Side-chain substitutions in a nanobody against a Gordonia protein

The starting design is a 117-residue nanobody (VHH), modelled mainly against helices of its target, a limonene-1,2-epoxide hydrolase domain-containing protein from Gordonia.

Starting design: QLQLVESGGGLVQAGGSLRLSCTASGSSDYMGWFRQGPGKEREFVASINWLTGSTYYVDSVKGRFTISRDNAKNTLYLQMNSLKSEDTAVYYCAAFEVYGTLVEYHWGKGTRVTVSS

Target: MLIELPRPVAEFFDAVNSRDFDALACCLAEDISYHLAVPHPPVTGRTAVVDALRVSLTAADRVSWEPISHLADHDRTFVERVDRFWFGAHEAAIEVTGVFELAGDTIGAIRDYADLDTWRQRKAAALNAARPTDEGDR

Predicted structure:
């Protein structure tokens, strides 16, 4: 039986993709724990998580976090996705699997898994390609 | 080790202006300003992509604050105009690296801004 994304998880991706940080805050439990990249330590608390995402999402000119597939039960949702970031016209993308744990109508925990070395290399390439090259070159 | 030194804080009347400076001992992909008001958590104010020059501001300071950089002096600025009492805070310079959603910070020691009515 196919289970749709739980509403707070769907709203989370909508808020991320529109960079609507008020809507983002509404999806999160007050005491949320977000492992932005397992096994790094989590960010804890709604305000801290929203600010961490604000910093990371607005570091790019545009973002698109695209869910590819998911499995969900009553308490957990596993989302396979691609996170795309643009620096000018130059895309850096990273494959991510996230585990979302619900706390009532909100998200109580998130654990993201990704290859950070691959991300670092792709981001560096996109940033370097986006470098201003105007009349200062010579 | 990256070092960040803020200056320019002080006491100012509401409606006034201040310019904060932050000199960095090295480079980072991003730099920005955070602030912590009395009894509050530290919050984001503004950032600049050091390589591309792209900027971002929280809505509460948009149109009043301007973040800028001087690459030759390795110095970050925050020009704060039309100051309000709610802008009273310790302002922290930050240098940061972004890895997907993970952010690694280097913090300055902060400079105090007090806005009197």
């Amino acid at each position: 039986m196919l289970i749709e994304l739980p509403r707070p998880v769907a709203e989370f991706f909508d808020a991320v993709n529109s960079r609507d940080f008020d809507a983002l805050a509404c999806c999160l439990a007050e005491d949320i724990s977000y492992h932005l990249a397992v096994p790094h330590p989590p960010v804890t608390g709604r305000t801290a998580v929203v600010d961490a995402l604000r910093v990371s999402l607005t570091a790019a000119d545009r973002v698109s976090w695209e869910p590819i597939s998911h499995l969900a039960d009553h308490d957990r949702t596993f989302v396979e996705r691609v996170d795309r970031f643009w620096f000018g016209a130059h895309e850096a993308a990273i494959e991510v699997t996230g585990v979302f744990e619900l706390a009532g109508d909100t998200i109580g925990a998130i654990r993201d898994y990704a290859d950070l070395d691959t991300w670092r290399q792709r981001k560096a390439a996109a940033l370097n390609a986006a470098r201003p090259t105007d009349e200062g070159d010579r | 080790q990256l070092q960040l030194v803020e200056s320019g804080g002080g006491l100012v009347q509401a409606g006034g202006s201040l310019r904060l400076s932050c000199t960095a001992s090295g480079s980072s992909d991003y730099m920005g300003w955070f602030r912590q008001g009395p009894g509050k958590e530290r919050e984001f104010v503004a950032s600049i992509n050091w390589l591309t020059g792209s900027t971002y501001y929280v809505d509460s300071v948009k149109g009043r604050f301007t973040i800028s950089r001087d690459n030759a002096k390795n110095t970050l600025y925050l020009q704060m105009n039309s100051l309000k009492s709610e802008d009273t805070a310790v302002y922290y310079c930050a240098a940061f690296e972004v890895y997907g959603t993970l952010v690694e910070y280097h913090w300055g020691k902060g400079t105090r801004v007090t806005v009197s009515s």

Numbering runs sequentially along each chain, not by an antibody scheme. Binder Phe34, Phe44, Phe96 and Val103 gather around target Val55, while binder Leu51 and Thr52 rest against the target's Leu127 to Arg131 stretch. The nanobody's long third loop reaches target Leu36, Trp65 and Arg120.

All structures here are generated by a model, and all binding effects are predicted from them, not measured. Each design makes one substitution in the incumbent, the best binder so far, and only improvements carry forward.

1. Q: Binder Asp29 forms a salt bridge with target Lys123. What's the binding verdict on asparagine in its place? A: Unfavorable: weaker predicted binding. The binder gets no reliable placement, so we can only infer that the negative charge matters.

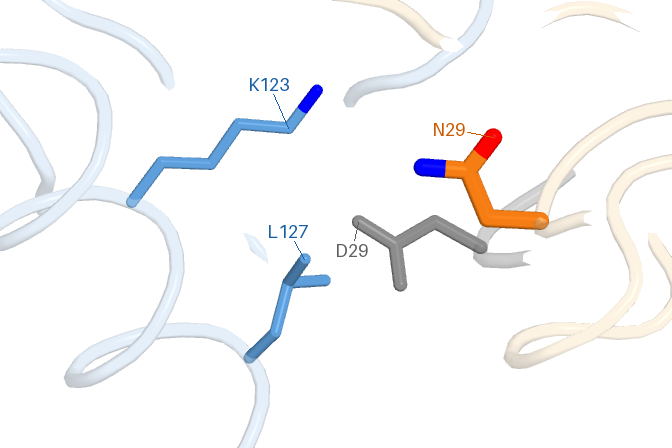
Asparagine (orange) in place of Asp29 (gray), with target Lys123 and Leu127 in blue. The close-ups each come from a single predicted structure, whose polar contacts are dashed; only those that persist from model to model count as bonds in the text.

2. Q: Suppose we put threonine in place of Ser54, which hydrogen-bonds to target Asp61. Is that an upgrade? A: No, the prediction is more of a wash, and serine stays. Threonine only grazes Asp61, which suggests that the hydrogen bond contributes little.

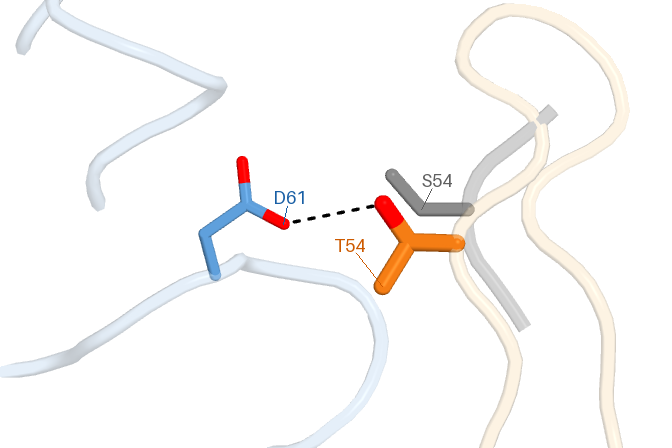
Threonine in place of Ser54, with target Asp61.

3. Q: Is a design with glycine in place of Asp29, the partner of target Lys123, predicted to bind more strongly? A: No, it appears to bind more weakly, and its placement is uncertain. Both neutral replacements lose, consistent with a useful charge pairing.

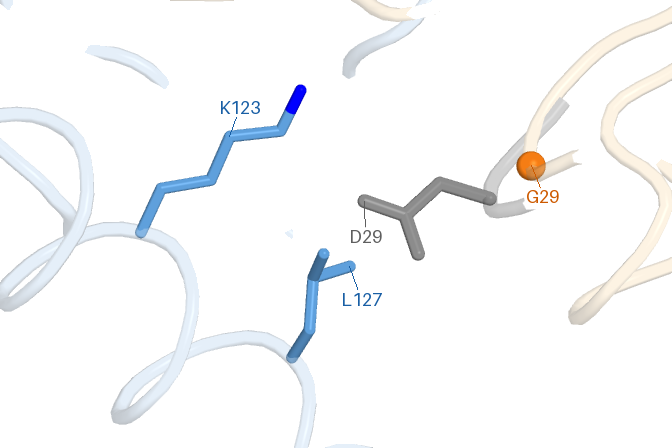
Glycine in place of Asp29, with target Lys123 and Leu127.

4. Q: Binder Gly100 lightly brushes target Ser56, Phe85 and Trp119. Does tyrosine in its place bind better or worse than the incumbent? A: Far better, by prediction, and this design takes over. Tyr100 hydrogen-bonds to target Arg81 and Asp83 and nestles among Phe85, Ile94, Val96, Leu116 and Trp119. Filling a hydrophobic pocket while satisfying its polar groups probably outweighs the losses elsewhere, which include binder Asp29's salt bridge.

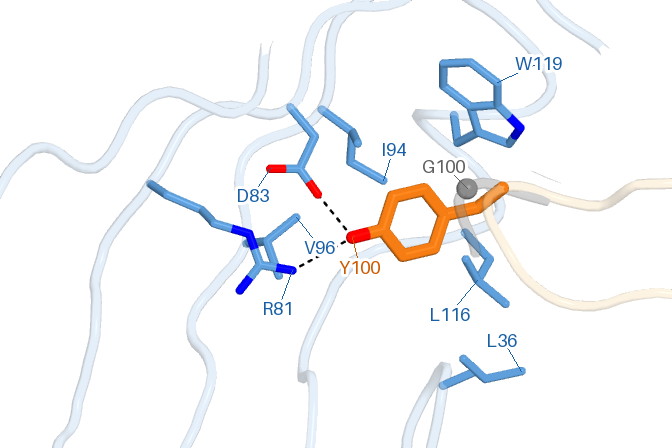
Tyrosine in place of Gly100, with target Arg81, Asp83, Ile94 and Trp119.

5. Q: What's the verdict on asparagine in place of Tyr100, which meets both the polar and the oily parts of that pocket? A: Strongly unfavorable: much weaker predicted binding. Asparagine keeps a hydrogen bond to target Asp83 and contact with Phe85 and Ile94, but seems too small to fill the space.

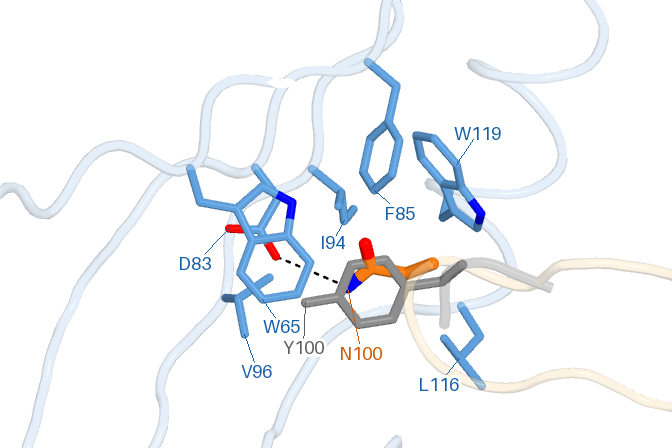
Asparagine in place of Tyr100, with target Asp83, Phe85 and Ile94.

6. Q: Suppose isoleucine stands in place of Phe96, which leans on target Val55. Is that an upgrade? A: No, a predicted downgrade. Isoleucine still meets Val55, and binder Tyr99 even gains hydrogen bonds, so the contacts alone do not explain the loss. Perhaps a broad ring covers the valine better.

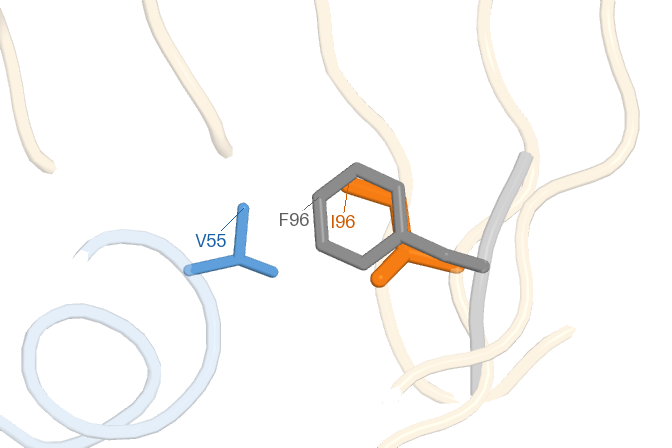
Isoleucine in place of Phe96, with target Val55.

7. Q: Binder Tyr30 rests on target Ala59 and hydrogen-bonds to its backbone. Is phenylalanine in its place predicted to bind more strongly? A: Yes, it appears so, and this becomes the incumbent. The ring stays on Ala59, while binder Tyr99 gains contact with target Leu116 and Trp119. The hydroxyl's bond may not have repaid the cost of leaving water.

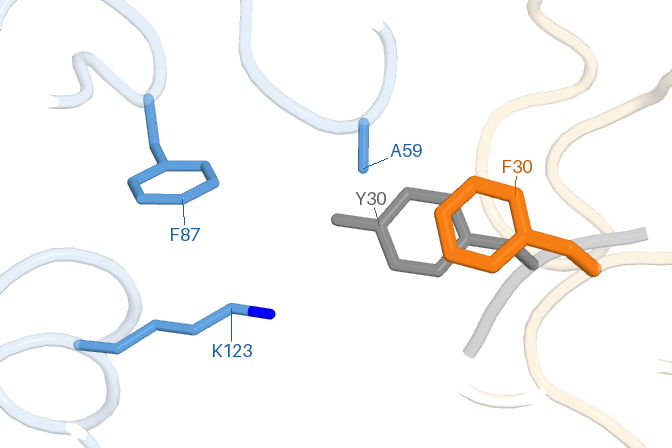
Phenylalanine in place of Tyr30, with target Ala59, Phe87 and Lys123.

8. Q: Binder Tyr105 only skims target Asp51, Ala52 and Val55. Does leucine in its place bind better or worse? A: Far worse, as modelled. Leucine makes no lasting contact, and binder Tyr56 and Val58 lose touch with target Arg54. The tyrosine may brace the surrounding interface.

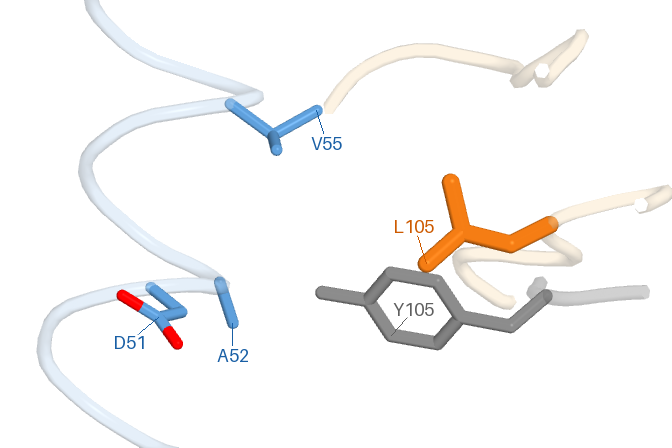
Leucine in place of Tyr105, with target Asp51, Ala52 and Val55.

9. Q: What's the verdict on arginine in place of Tyr105, at the edge of that same patch? A: Strongly unfavorable: much weaker computed binding. Arginine finds no stable partner, and binder Phe44 loses its hold on target Asp51, Arg54 and Val55. This again suggests a supporting role for the tyrosine.

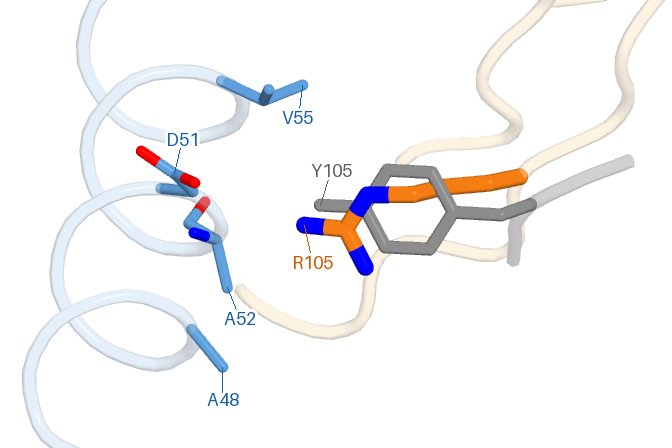
Arginine in place of Tyr105, with target Ala48, Asp51, Ala52 and Val55.

10. Q: Suppose we put histidine in place of Phe96, against target Val55. Is that an upgrade? A: No, a large predicted downgrade. Histidine keeps the contact, but a polar ring is probably a poor partner for valine's methyl groups. Binder Tyr99 also lets go of target Leu116.

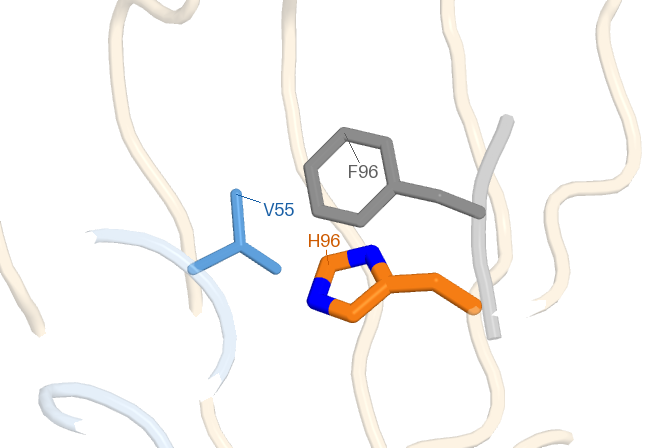
Histidine in place of Phe96, with target Val55.

11. Q: Binder Glu104 has no consistent contact with the target. Is tyrosine in its place predicted to bind more strongly? A: Yes, it appears stronger, and becomes the incumbent. Tyr104 merely brushes target His40, so the benefit may be indirect. Binder Asp29 regains its salt bridge and binder Phe34 meets target Val55 again, though some contacts with target Asp51 and Arg54 disappear.

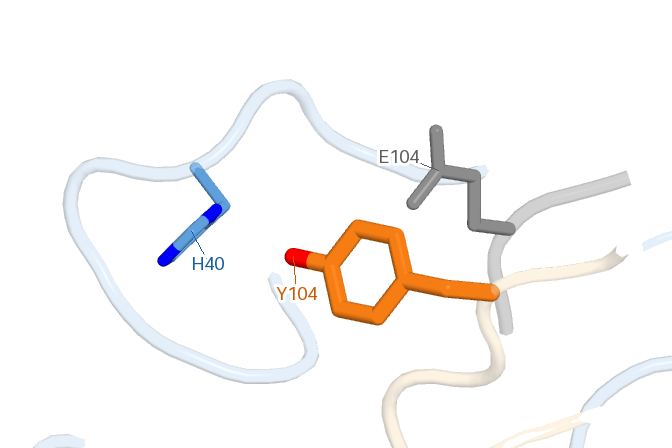
Tyrosine in place of Glu104, with target His40.

12. Q: Binder Thr101 sits against target Leu53 and Trp65. Does tyrosine in its place bind better or worse than the incumbent? A: Far worse, by prediction. There is no dependable structure to read contacts from, but a second large ring beside binder Tyr100 may simply lack room.

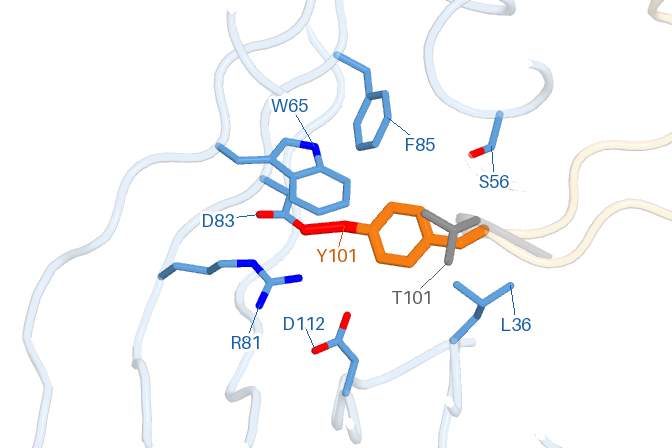
Tyrosine in place of Thr101, with target Leu36, Trp65, Arg81 and Asp83.

13. Q: Binder Phe30 now touches target Ala59 and Phe87. What's the verdict on tyrosine back in its place? A: Unfavorable: weaker predicted binding. The hydrogen bond to Ala59 returns, but the Phe87 contact and binder Asp29's salt bridge go. In both directions, the swap suggests that this spot prefers a nonpolar ring.

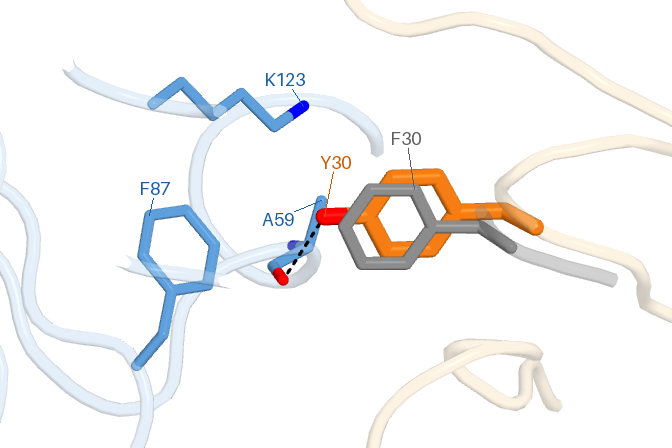
Tyrosine in place of Phe30, with target Ala59, Phe87 and Lys123.

14. Q: Suppose the present incumbent takes isoleucine in place of Phe96, still against target Val55. Is that an upgrade in this setting? A: No, a predicted downgrade again. Isoleucine hardly reaches Val55, and binder Phe34 loses it too, consistent with the larger ring holding this cluster together.

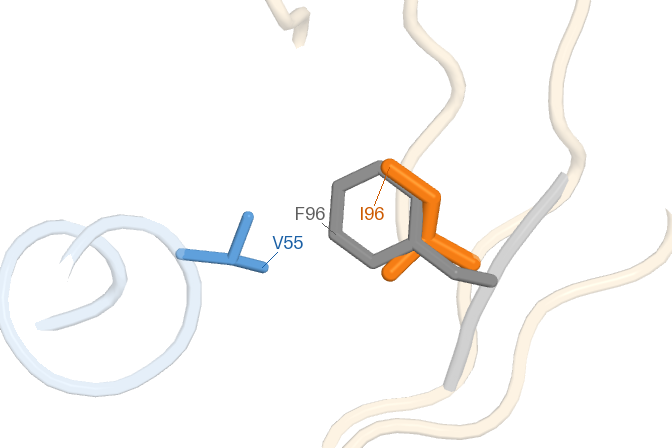
Isoleucine in place of Phe96, with target Val55 and the old binder overlaid on the new pose.

15. Q: Binder Tyr100 fills its pocket and bonds to target Arg81 and Asp83. Is aspartate in its place predicted to bind more strongly? A: No, it appears to bind far more weakly. The binder shifts, and aspartate pairs with target Arg120 and Lys123 instead. Those salt bridges apparently cannot make up for the lost pocket contacts.

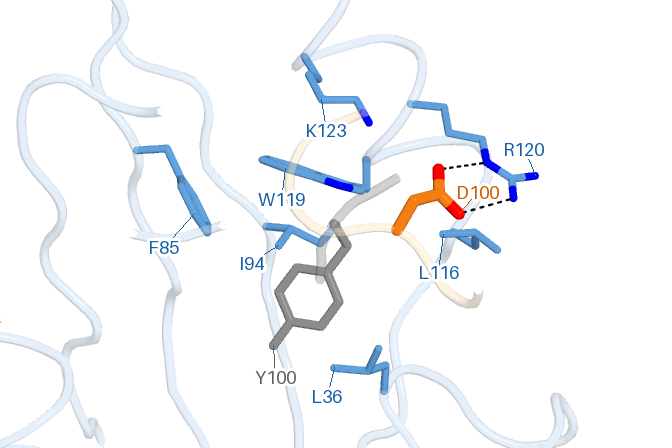
Aspartate in place of Tyr100, with target Trp119, Arg120 and Lys123.

16. Q: Binder Tyr100 offers its hydroxyl to target Arg81 and Asp83. Does phenylalanine in its place bind better or worse? A: Far worse, as computed. The ring keeps nearly all its packing but loses the hydrogen bonds. The hydroxyl probably matters because burying charged groups without a partner is costly.

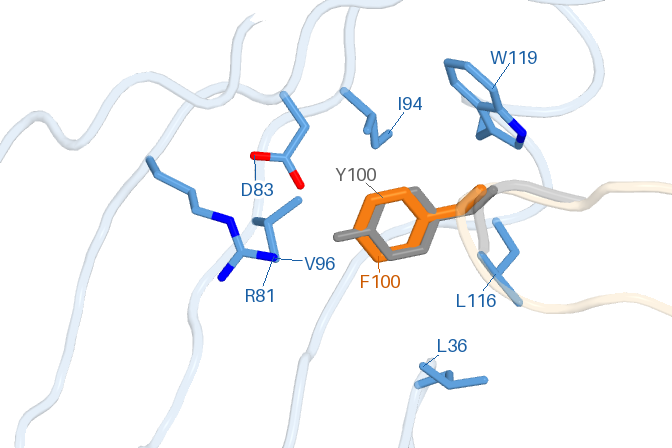
Phenylalanine in place of Tyr100, with target Arg81, Asp83, Ile94 and Trp119.

17. Q: What's the verdict on tryptophan in place of Tyr99, which lies along target Leu116 and Arg120? A: Indifferent: no real predicted change, so tyrosine stays. Tryptophan touches the same residues, and its extra bulk seems to add nothing.

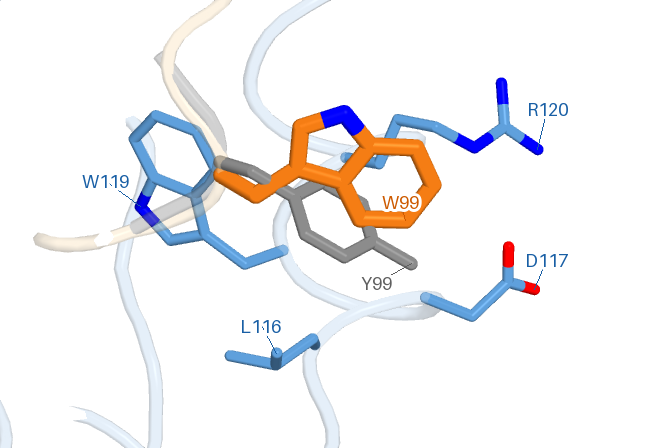
Tryptophan in place of Tyr99, with target Leu116, Asp117, Trp119 and Arg120.

18. Q: Suppose methionine stands in place of Tyr100, which spans the pocket from target Trp119 to Arg81 and Asp83. Is that an upgrade? A: No, a large predicted downgrade. Methionine reaches target Ile94, Val96, Ala114, Leu116 and Trp119, but loses the hydrogen bonds and contact with Trp65 and Phe85. Hydrophobic filling alone looks insufficient.

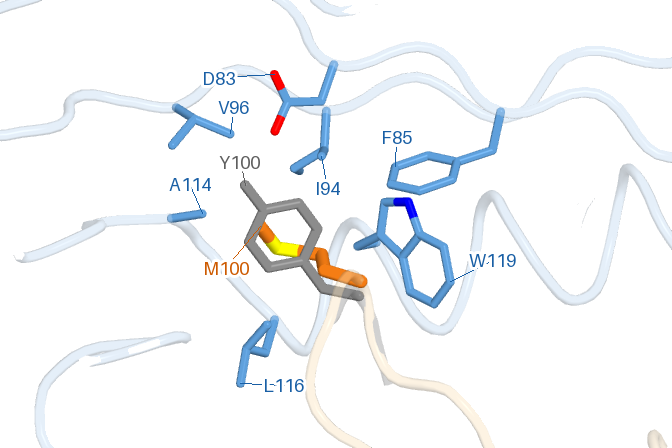
Methionine in place of Tyr100, with target Ile94, Val96, Ala114 and Trp119.

The best overall is design 11, with phenylalanine in place of Tyr30 and tyrosines in place of Gly100 and Glu104. Its interface is modelled with confidence, and it is predicted to bind far better than the start.

Final design: QLQLVESGGGLVQAGGSLRLSCTASGSSDFMGWFRQGPGKEREFVASINWLTGSTYYVDSVKGRFTISRDNAKNTLYLQMNSLKSEDTAVYYCAAFEVYYTLVYYHWGKGTRVTVSS

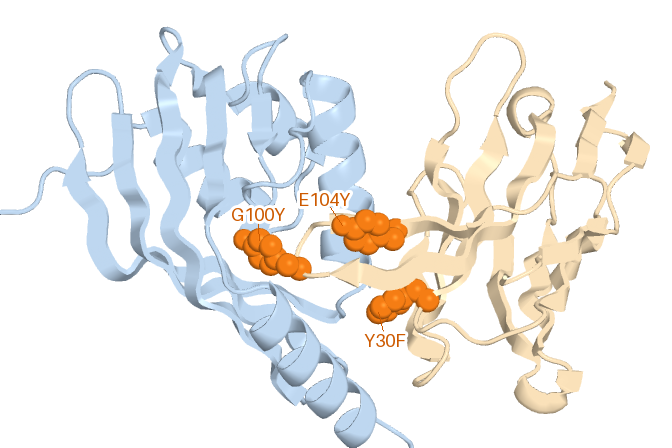
The final complex, with the target pale blue, the binder pale orange and the side chains changed from the start as orange spheres.

What does this target want from a binder? Above all, the predictions favor tyrosine at binder position 100, with its ring in the hydrophobic pocket and its hydroxyl bonded to target Arg81 and Asp83. They also favor nonpolar rings at binder positions 30 and 96, facing target Ala59 and Val55 respectively, and an acid at 29 opposite target Lys123. Binder Tyr104 and Tyr105 are preferred despite little direct contact, while positions 54 and 99 tolerate the similar side chains tried.

The predictions argue against any tested replacement of binder Tyr100 or Tyr105, a bulky ring at 101, a smaller or polar residue at 96, and losing the charge at 29. They also suggest judging each hydrogen bond by its surroundings, since the same hydroxyl is favored at position 100 and disfavored at position 30.